The target is transcription factor E from Ignicoccus hospitalis.

Target sequence: MAKKDPLEELLEFVRSVAGEDGVRVFKELMRYEDISEEQLTETLGMKPNDVRRALYKLERYGLVRNYKIRNENDGTYIYYWYVDRETLNRNLLKIKKSVLEKLKRRLESEEDQYFYCPACGLQFSYEEAMGYDFTCPRCGEPLELAESNPRKKLLEKIVKRLEEEIKHEESVL

Starting nanobody, numbered sequentially rather than by an antibody scheme: QLQLVESGGGLVQAGGSMRLSCAASRNIFLYDVGWHRQAPGKQRELVAKIESKKTDYADSVKGRFTISRDNTKNTVYLQMNSLKVEDTAVYYCAAAFSLFPTEYWGQGTQVTVSS

The predicted pose of the binder on its target:
Amino acid sequence: MAKKDPLEELLEFVRSVAGEDGVRVFKELMRYEDISEEQLTETLGMKPNDVRRALYKLERYGLVRNYKIRNENDGTYIYYWYVDRETLNRNLLKIKKSVLEKLKRRLESEEDQYFYCPACGLQFSYEEAMGYDFTCPRCGEPLELAESNPRKKLLEKIVKRLEEEIKHEESVL
Amino acid sequence: QLQLVESGGGLVQAGGSMRLSCAASRNIFLYDVGWHRQAPGKQRELVAKIESKKTDYADSVKGRFTISRDNTKNTVYLQMNSLKVEDTAVYYCAAAFSLFPTEYWGQGTQVTVSS
């Protein structure tokens, strides 16, 4: 499989932390160097409170930034929002490193072996299987030992890929 | 998948000007985008690159070429002034995302500068 488009990966992360509203807001911000909150609301045709909520969710993760300008005539403030590319890249790298650490700890706790029911495919740790007297609690068939743990193998692949991504990103930042 | 399509090439007399366009199928705000060229019998060389707001140029084109982008149109431009016969080449648009080792190329557009 060819590598995923980096923009698609970023937008999936945006969706996970700020929802579809966040994706809409983030995409629109990328069209401008910066844009006022009022203008952003107009171009998106969204409710103002929804735009503000999305902006704050994005800001919490360092995906967007803002500044304000005071109107000297009436003393009000106008907030401008933008994506700062270098700050975005550094924050994403920090998040990846945090995720990697969590996945490595989970990987260390995964067992190399497991028991399974050949009839229904249910999987059990050694301790679980011993608790069921090595008999499937669903169908009653004897449990069999597998020498590999699919969850552990998948997690190993994810950790290795993430390590490679982080090393590359560190070399170019 | 990001696709890049160049346009604006053609025949121009020495001393003239030409503007190349690179249309992207998706937003390119987070990509480094550049123009490369390949003259007959020569290796492909970087001509100009734009990274966010920072631009870089090959020495042979400094002061004559200007790279710019319009993120609302997903387009990068190369304004070429004071063209020389030596600028004759196929010009390619390329984009890369610095956090990822992925690189995308257009199909190229021919620029021919006649004396």

Everything said here about binding is inferred from predicted structures; neither the structures nor the outcomes are measured.

The first variant makes two substitutions in the binder's CDR3, F100→W and T102→D, and the predicted effect is about neutral. One enlarges an aromatic ring and the other adds a negative charge. The nanobody has no reliable placement on the target before or after, so there are no contacts to compare, and the starting design remains the running best.

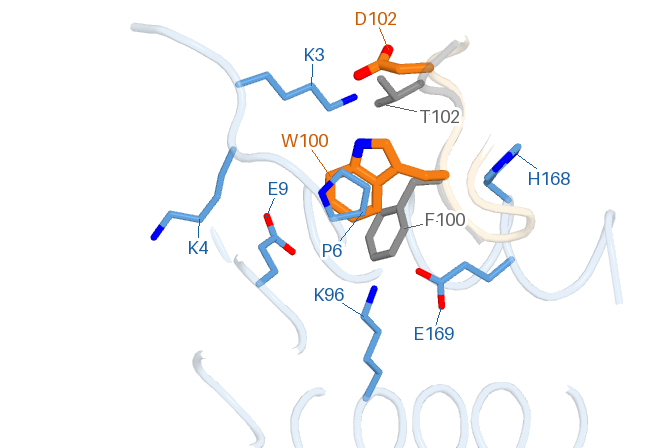
Binder F100→W and T102→D with target K3, P6, K96 and E169; old side chains are gray, new ones orange and target residues blue. In every panel, a dashed line is a polar contact in that particular model; only those that persist from model to model count as bonds in the text.

F29→A in CDR1 with S52→D in CDR2 leaves predicted binding as poor as at the start. Cutting a phenyl side chain back to a methyl while adding an acid in the neighboring loop does not define how the chains meet.

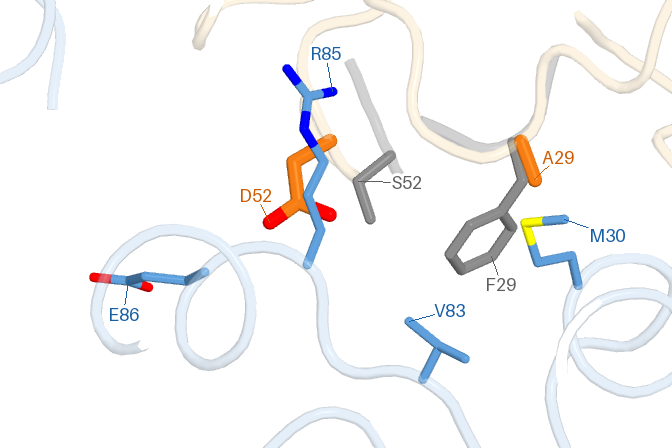
Binder F29→A and S52→D with target M30, V83, R85 and E86.

Two CDR1 substitutions, R26→H and F29→W, are expected neither to help nor to hurt. A long cation becomes a shorter, mostly neutral ring and position 29 gains bulk, but the pose stays uncertain.

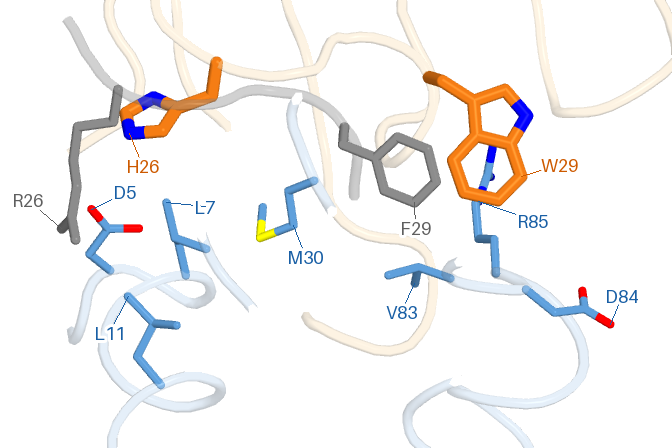
Binder R26→H and F29→W with target D5, L7, M30 and R85.

The calculation is indifferent to S98→L with F100→W. Both add hydrophobic surface to CDR3, which in this sequence is not enough to settle the binder on a site.

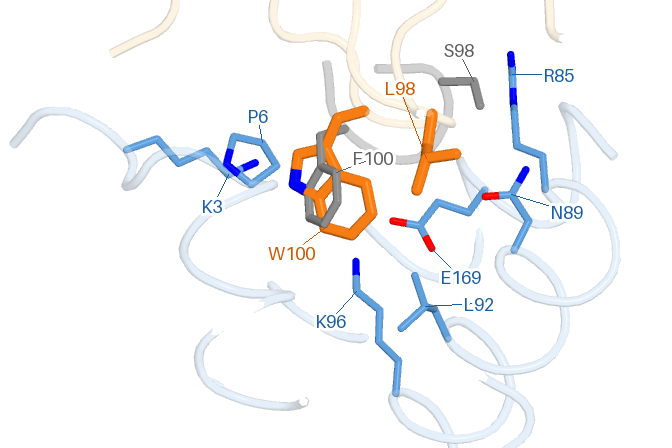
Binder S98→L and F100→W with target P6, N89, L92 and K96.

E51→R, alone in CDR2, leaves predicted affinity unchanged. The side chain turns from negative to positive, and neither form gives a dependable model of the complex.

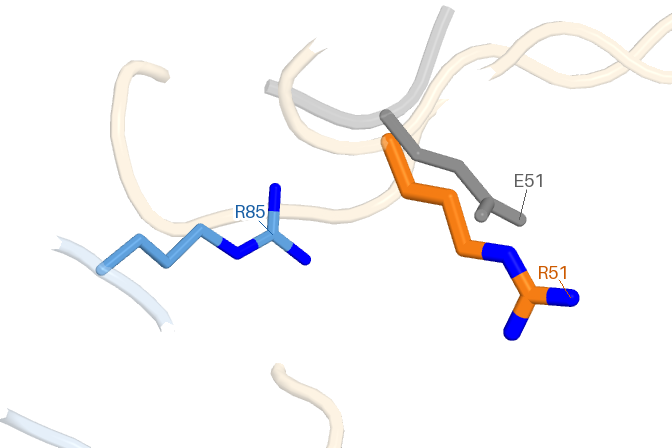
Binder E51→R with target R85.

Pairing L30→F in CDR1 with L99→F in CDR3 brings no predicted gain. Flat rings replace two branched aliphatic side chains, and the binding geometry remains unresolved.

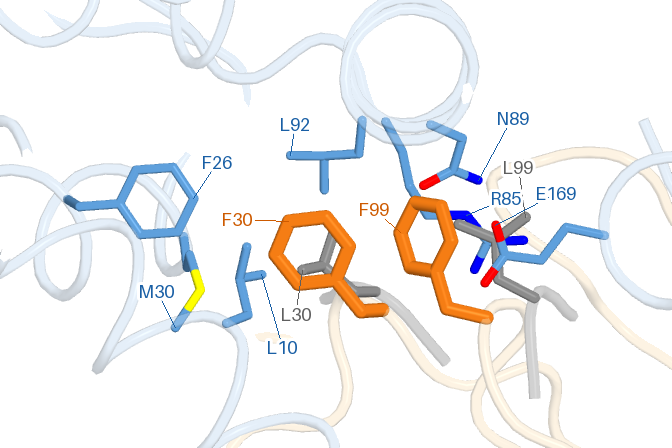
Binder L30→F and L99→F with target M30, R85, N89 and E169.

For S98→G in CDR3, the predicted effect is neutral. Glycine removes a hydroxyl and allows the backbone more freedom, but no trustworthy contacts emerge.

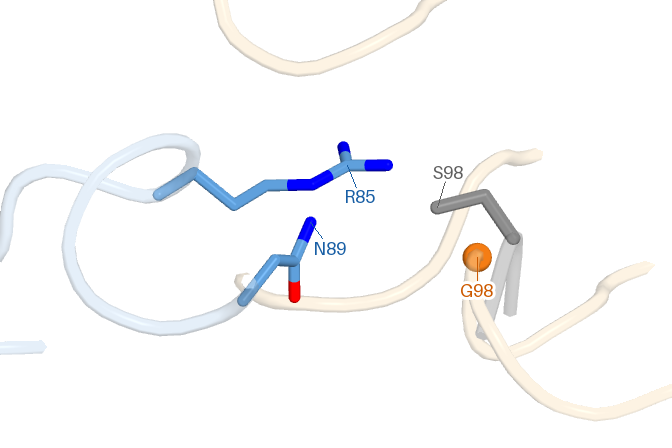
Binder S98→G with target R85 and N89.

E51→I in CDR2 with P101→S in CDR3 is neither favored nor disfavored. An acid becomes hydrophobic and a rigid proline becomes small and polar, with the binder's position still in doubt.

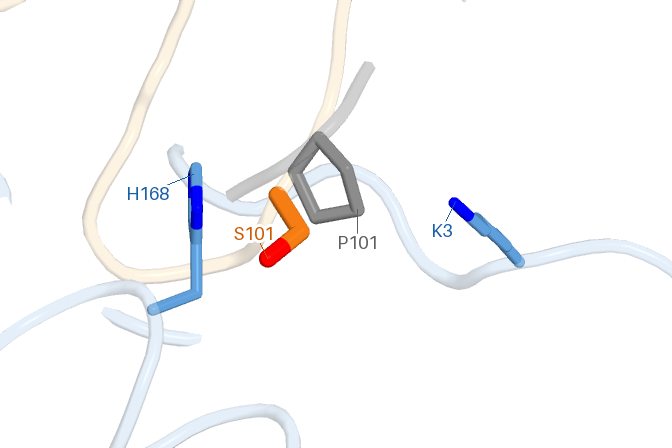
Binder P101→S with target K3 and H168.

With R26→T and L30→W in CDR1, expected binding is no better than before. The loop gives up a positive charge and gains a large indole, without a credible interface to judge either by.

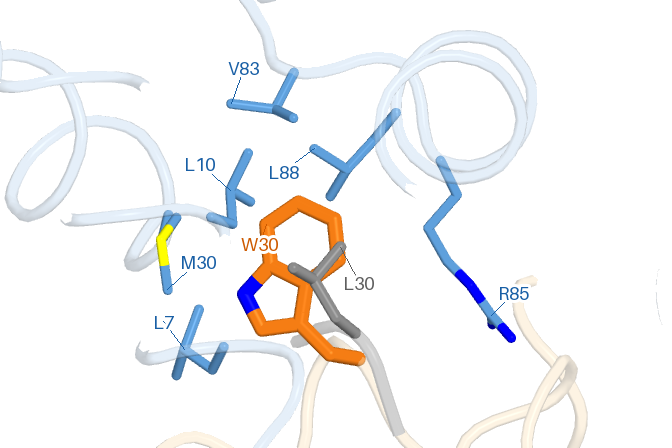
Binder L30→W with target L7, L10, M30 and L88.

L30→T in CDR1 and S98→F in CDR3 together make no difference to the prediction. In effect they move hydrophobic bulk from one loop to the other, and the placement is still unreliable.

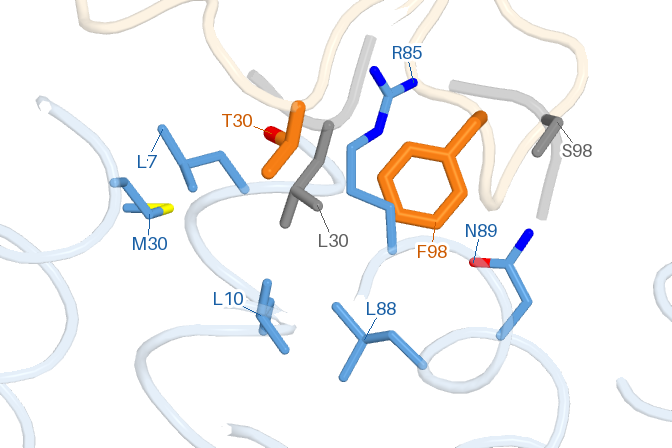
Binder L30→T and S98→F with target M30, R85, L88 and N89.

F29→E in CDR1 also leaves predicted affinity where it was. A carboxylate in place of the ring yields no clear binding mode, and none of the substitutions so far is carried forward.

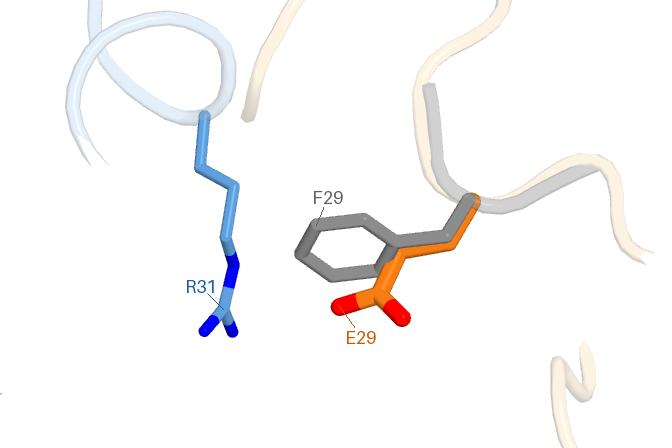
Binder F29→E with target R31, the old binder superimposed on the new pose.

D32→N in CDR1 is predicted to improve binding. The nanobody now adopts a credible pose, in which its N32 hydrogen-bonds to target R85. Asparagine keeps nearly the shape of aspartate while dropping the charge. An acid might seem the natural partner for arginine, but a neutral amide costs less to take out of water and can still accept a hydrogen bond, which may explain the preference. This variant becomes the running best.

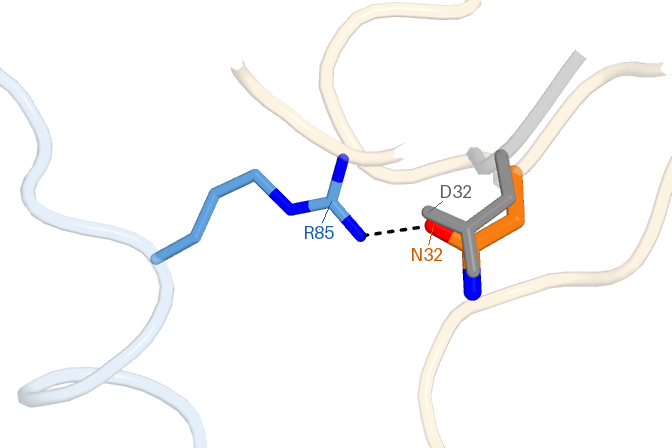
Binder D32→N with target R85.

On this background, F100→W in CDR3 is disfavored by the calculation. Binder F100 rests against target P6, a common pairing of aromatic and proline rings, whereas with tryptophan the whole pose becomes uncertain again. The indole may be too large for that spot, though there are no reliable new contacts to confirm it. F100 stays.

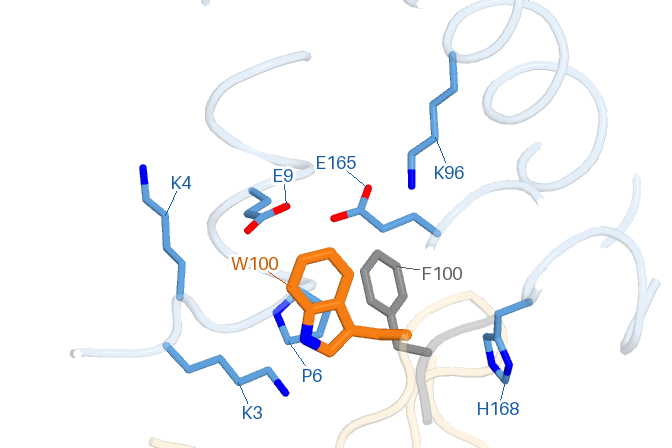
Binder F100→W with target K3, P6, E9 and K96.

The next variant combines E51→R in CDR2 with S98→L in CDR3, and predicted affinity is much higher. Binder S98 had hydrogen-bonded to target N89; L98 instead lies against target L92, matching one hydrophobic side chain with another on a helix. Its CDR3 neighbors gain contacts too, F100 with target L92 and K96, and P101 with target E165. Position 51 is marginal in both models, with E51 grazing target R85 and R51 grazing target V172.

The contacts suggest that a better seated CDR3 drives the gain, but the two substitutions are not separated on this background. Both appeared without benefit in variants that still had D32, so their value may depend on N32. Both join the running best.

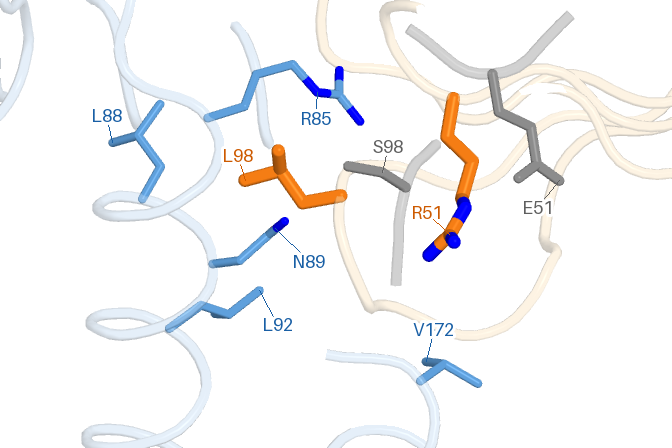
Binder E51→R and S98→L with target R85, N89, L92 and V172.

For S52→D in CDR2 with P101→Y in CDR3, the predicted effect is strongly negative. Locally the new contacts look attractive. D52 keeps the serine's packing against target R85 and adds a salt bridge to it, while Y101 spreads over target E164, E165 and H168, where proline met only E165. Binder K53 also forms a salt bridge with target E33, and binder Q1 and L98 reach target K3 and L88, respectively.

However, binder F29 loses both its backbone hydrogen bond and its packing with target R85, and binder L99 parts from target E169. These contacts plausibly matter more than the ones gained, although the loss cannot be assigned to either substitution alone. Neither is kept.

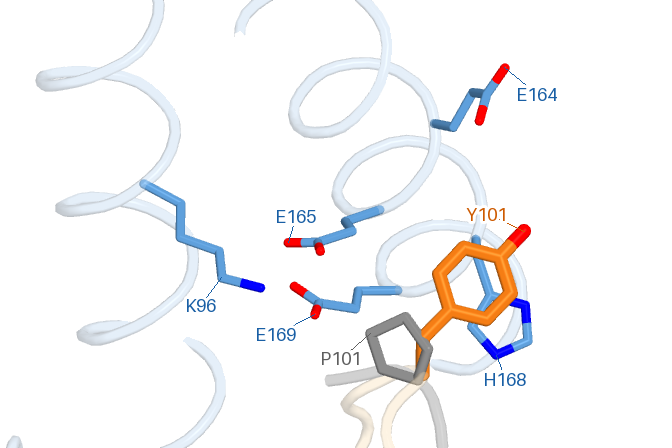
Binder P101→Y with target E164, E165, H168 and E169.

F29→Y in CDR1 with P101→S in CDR3 is expected to help slightly. Y29 preserves the phenylalanine's contacts with target M30, V83 and R85, including the hydrogen bond from its own backbone to R85. It adds a hydrogen bond to the backbone of target V83, a strand residue, as the new hydroxyl allows. In CDR3, S101 only brushes target E165, against which proline had packed, and F100 loses its contact with target K96. The added bond may narrowly outweigh the lost packing, but the individual effects are unknown. The pair enters the running best.

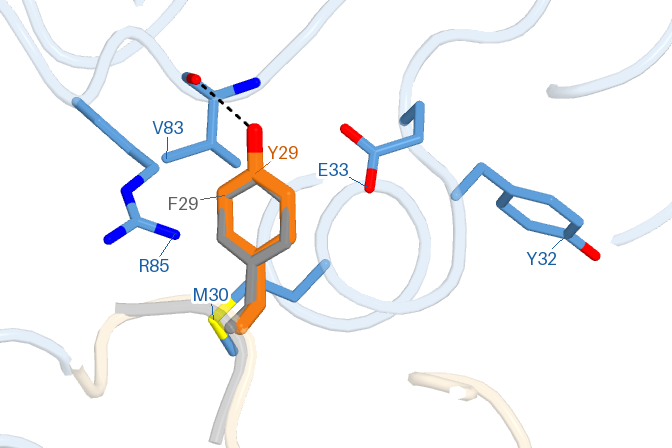
Binder F29→Y with target M30, Y32, V83 and R85.

Restoring two starting residues, Y29→F in CDR1 and L98→S in CDR3, is predicted to impair binding severely. In the running best, Y29 sits against target M30, V83 and R85, hydrogen-bonding to the latter two, while L98 makes only light contact with target L88, N89 and L92. After the reversal the binder can no longer be placed reliably. Since F29 served nearly as well in an earlier running best, losing the leucine is the likelier cause. Its light contacts do not explain so large an effect, though, and S98 once supported a pose alongside E51 and P101, so context probably matters. The running best is unchanged.

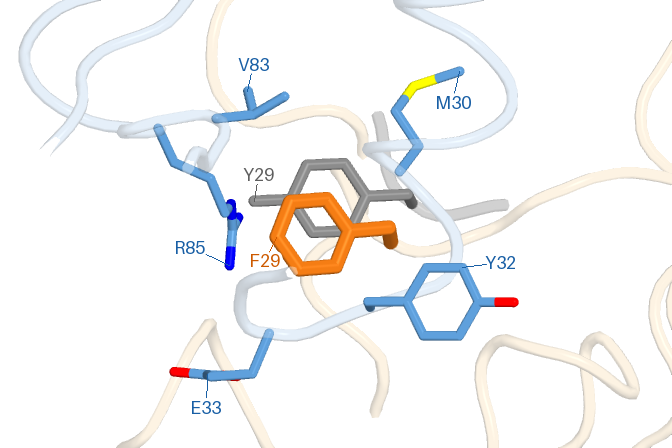
Binder Y29→F with target M30, Y32, V83 and R85.

The best design overall carries F29→Y, D32→N, E51→R, S98→L and P101→S. The calculation strongly favors it over the start, with moderate confidence in the modelled interface.

Final sequence: QLQLVESGGGLVQAGGSMRLSCAASRNIYLYNVGWHRQAPGKQRELVAKIRSKKTDYADSVKGRFTISRDNTKNTVYLQMNSLKVEDTAVYYCAAAFLLFSTEYWGQGTQVTVSS

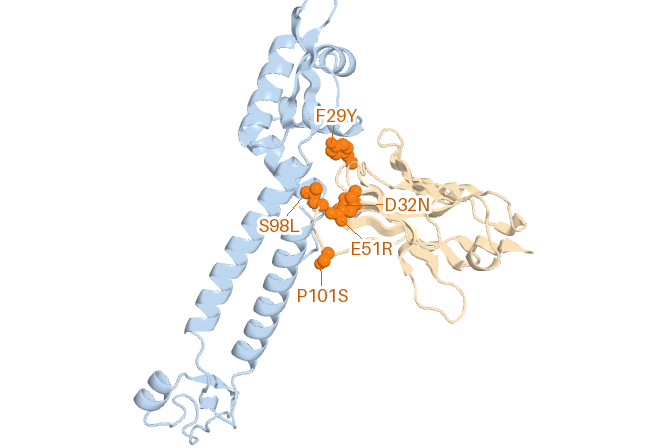
The final complex, with the target pale blue, the binder pale orange and side chains that differ from the start as orange spheres.

The predictions favor a binder that surrounds target R85 with neutral partners: an amide at position 32, a small serine at 52, and an aromatic residue at 29 whose backbone hydrogen-bonds to the arginine. Of the retained substitutions, only D32→N shows a predicted benefit as a single change. Tyrosine appears to suit position 29 because it covers target M30 and V83 while bonding to the V83 backbone, and binder L30 extends the patch across target M30, R85 and L88. Nearby, binder R26 forms salt bridges with target D5 and E8, and binder N27 hydrogen-bonds to the backbone of target M30, although neither is varied once a pose is established.

In CDR3, the models favor hydrophobic side chains against the target's helices: F97 on target P6 and L7, L98 near target L92, L99 on target N89 and E169, and F100 on target P6 and L92. L98 is favored in company with R51, which itself makes little contact. The predictions argue against an acid at 32, tryptophan at 100, D52 combined with Y101, and the joint return to F29 and S98. They also suggest avoiding new contacts, even salt bridges, that come at the cost of CDR1's hold on target R85.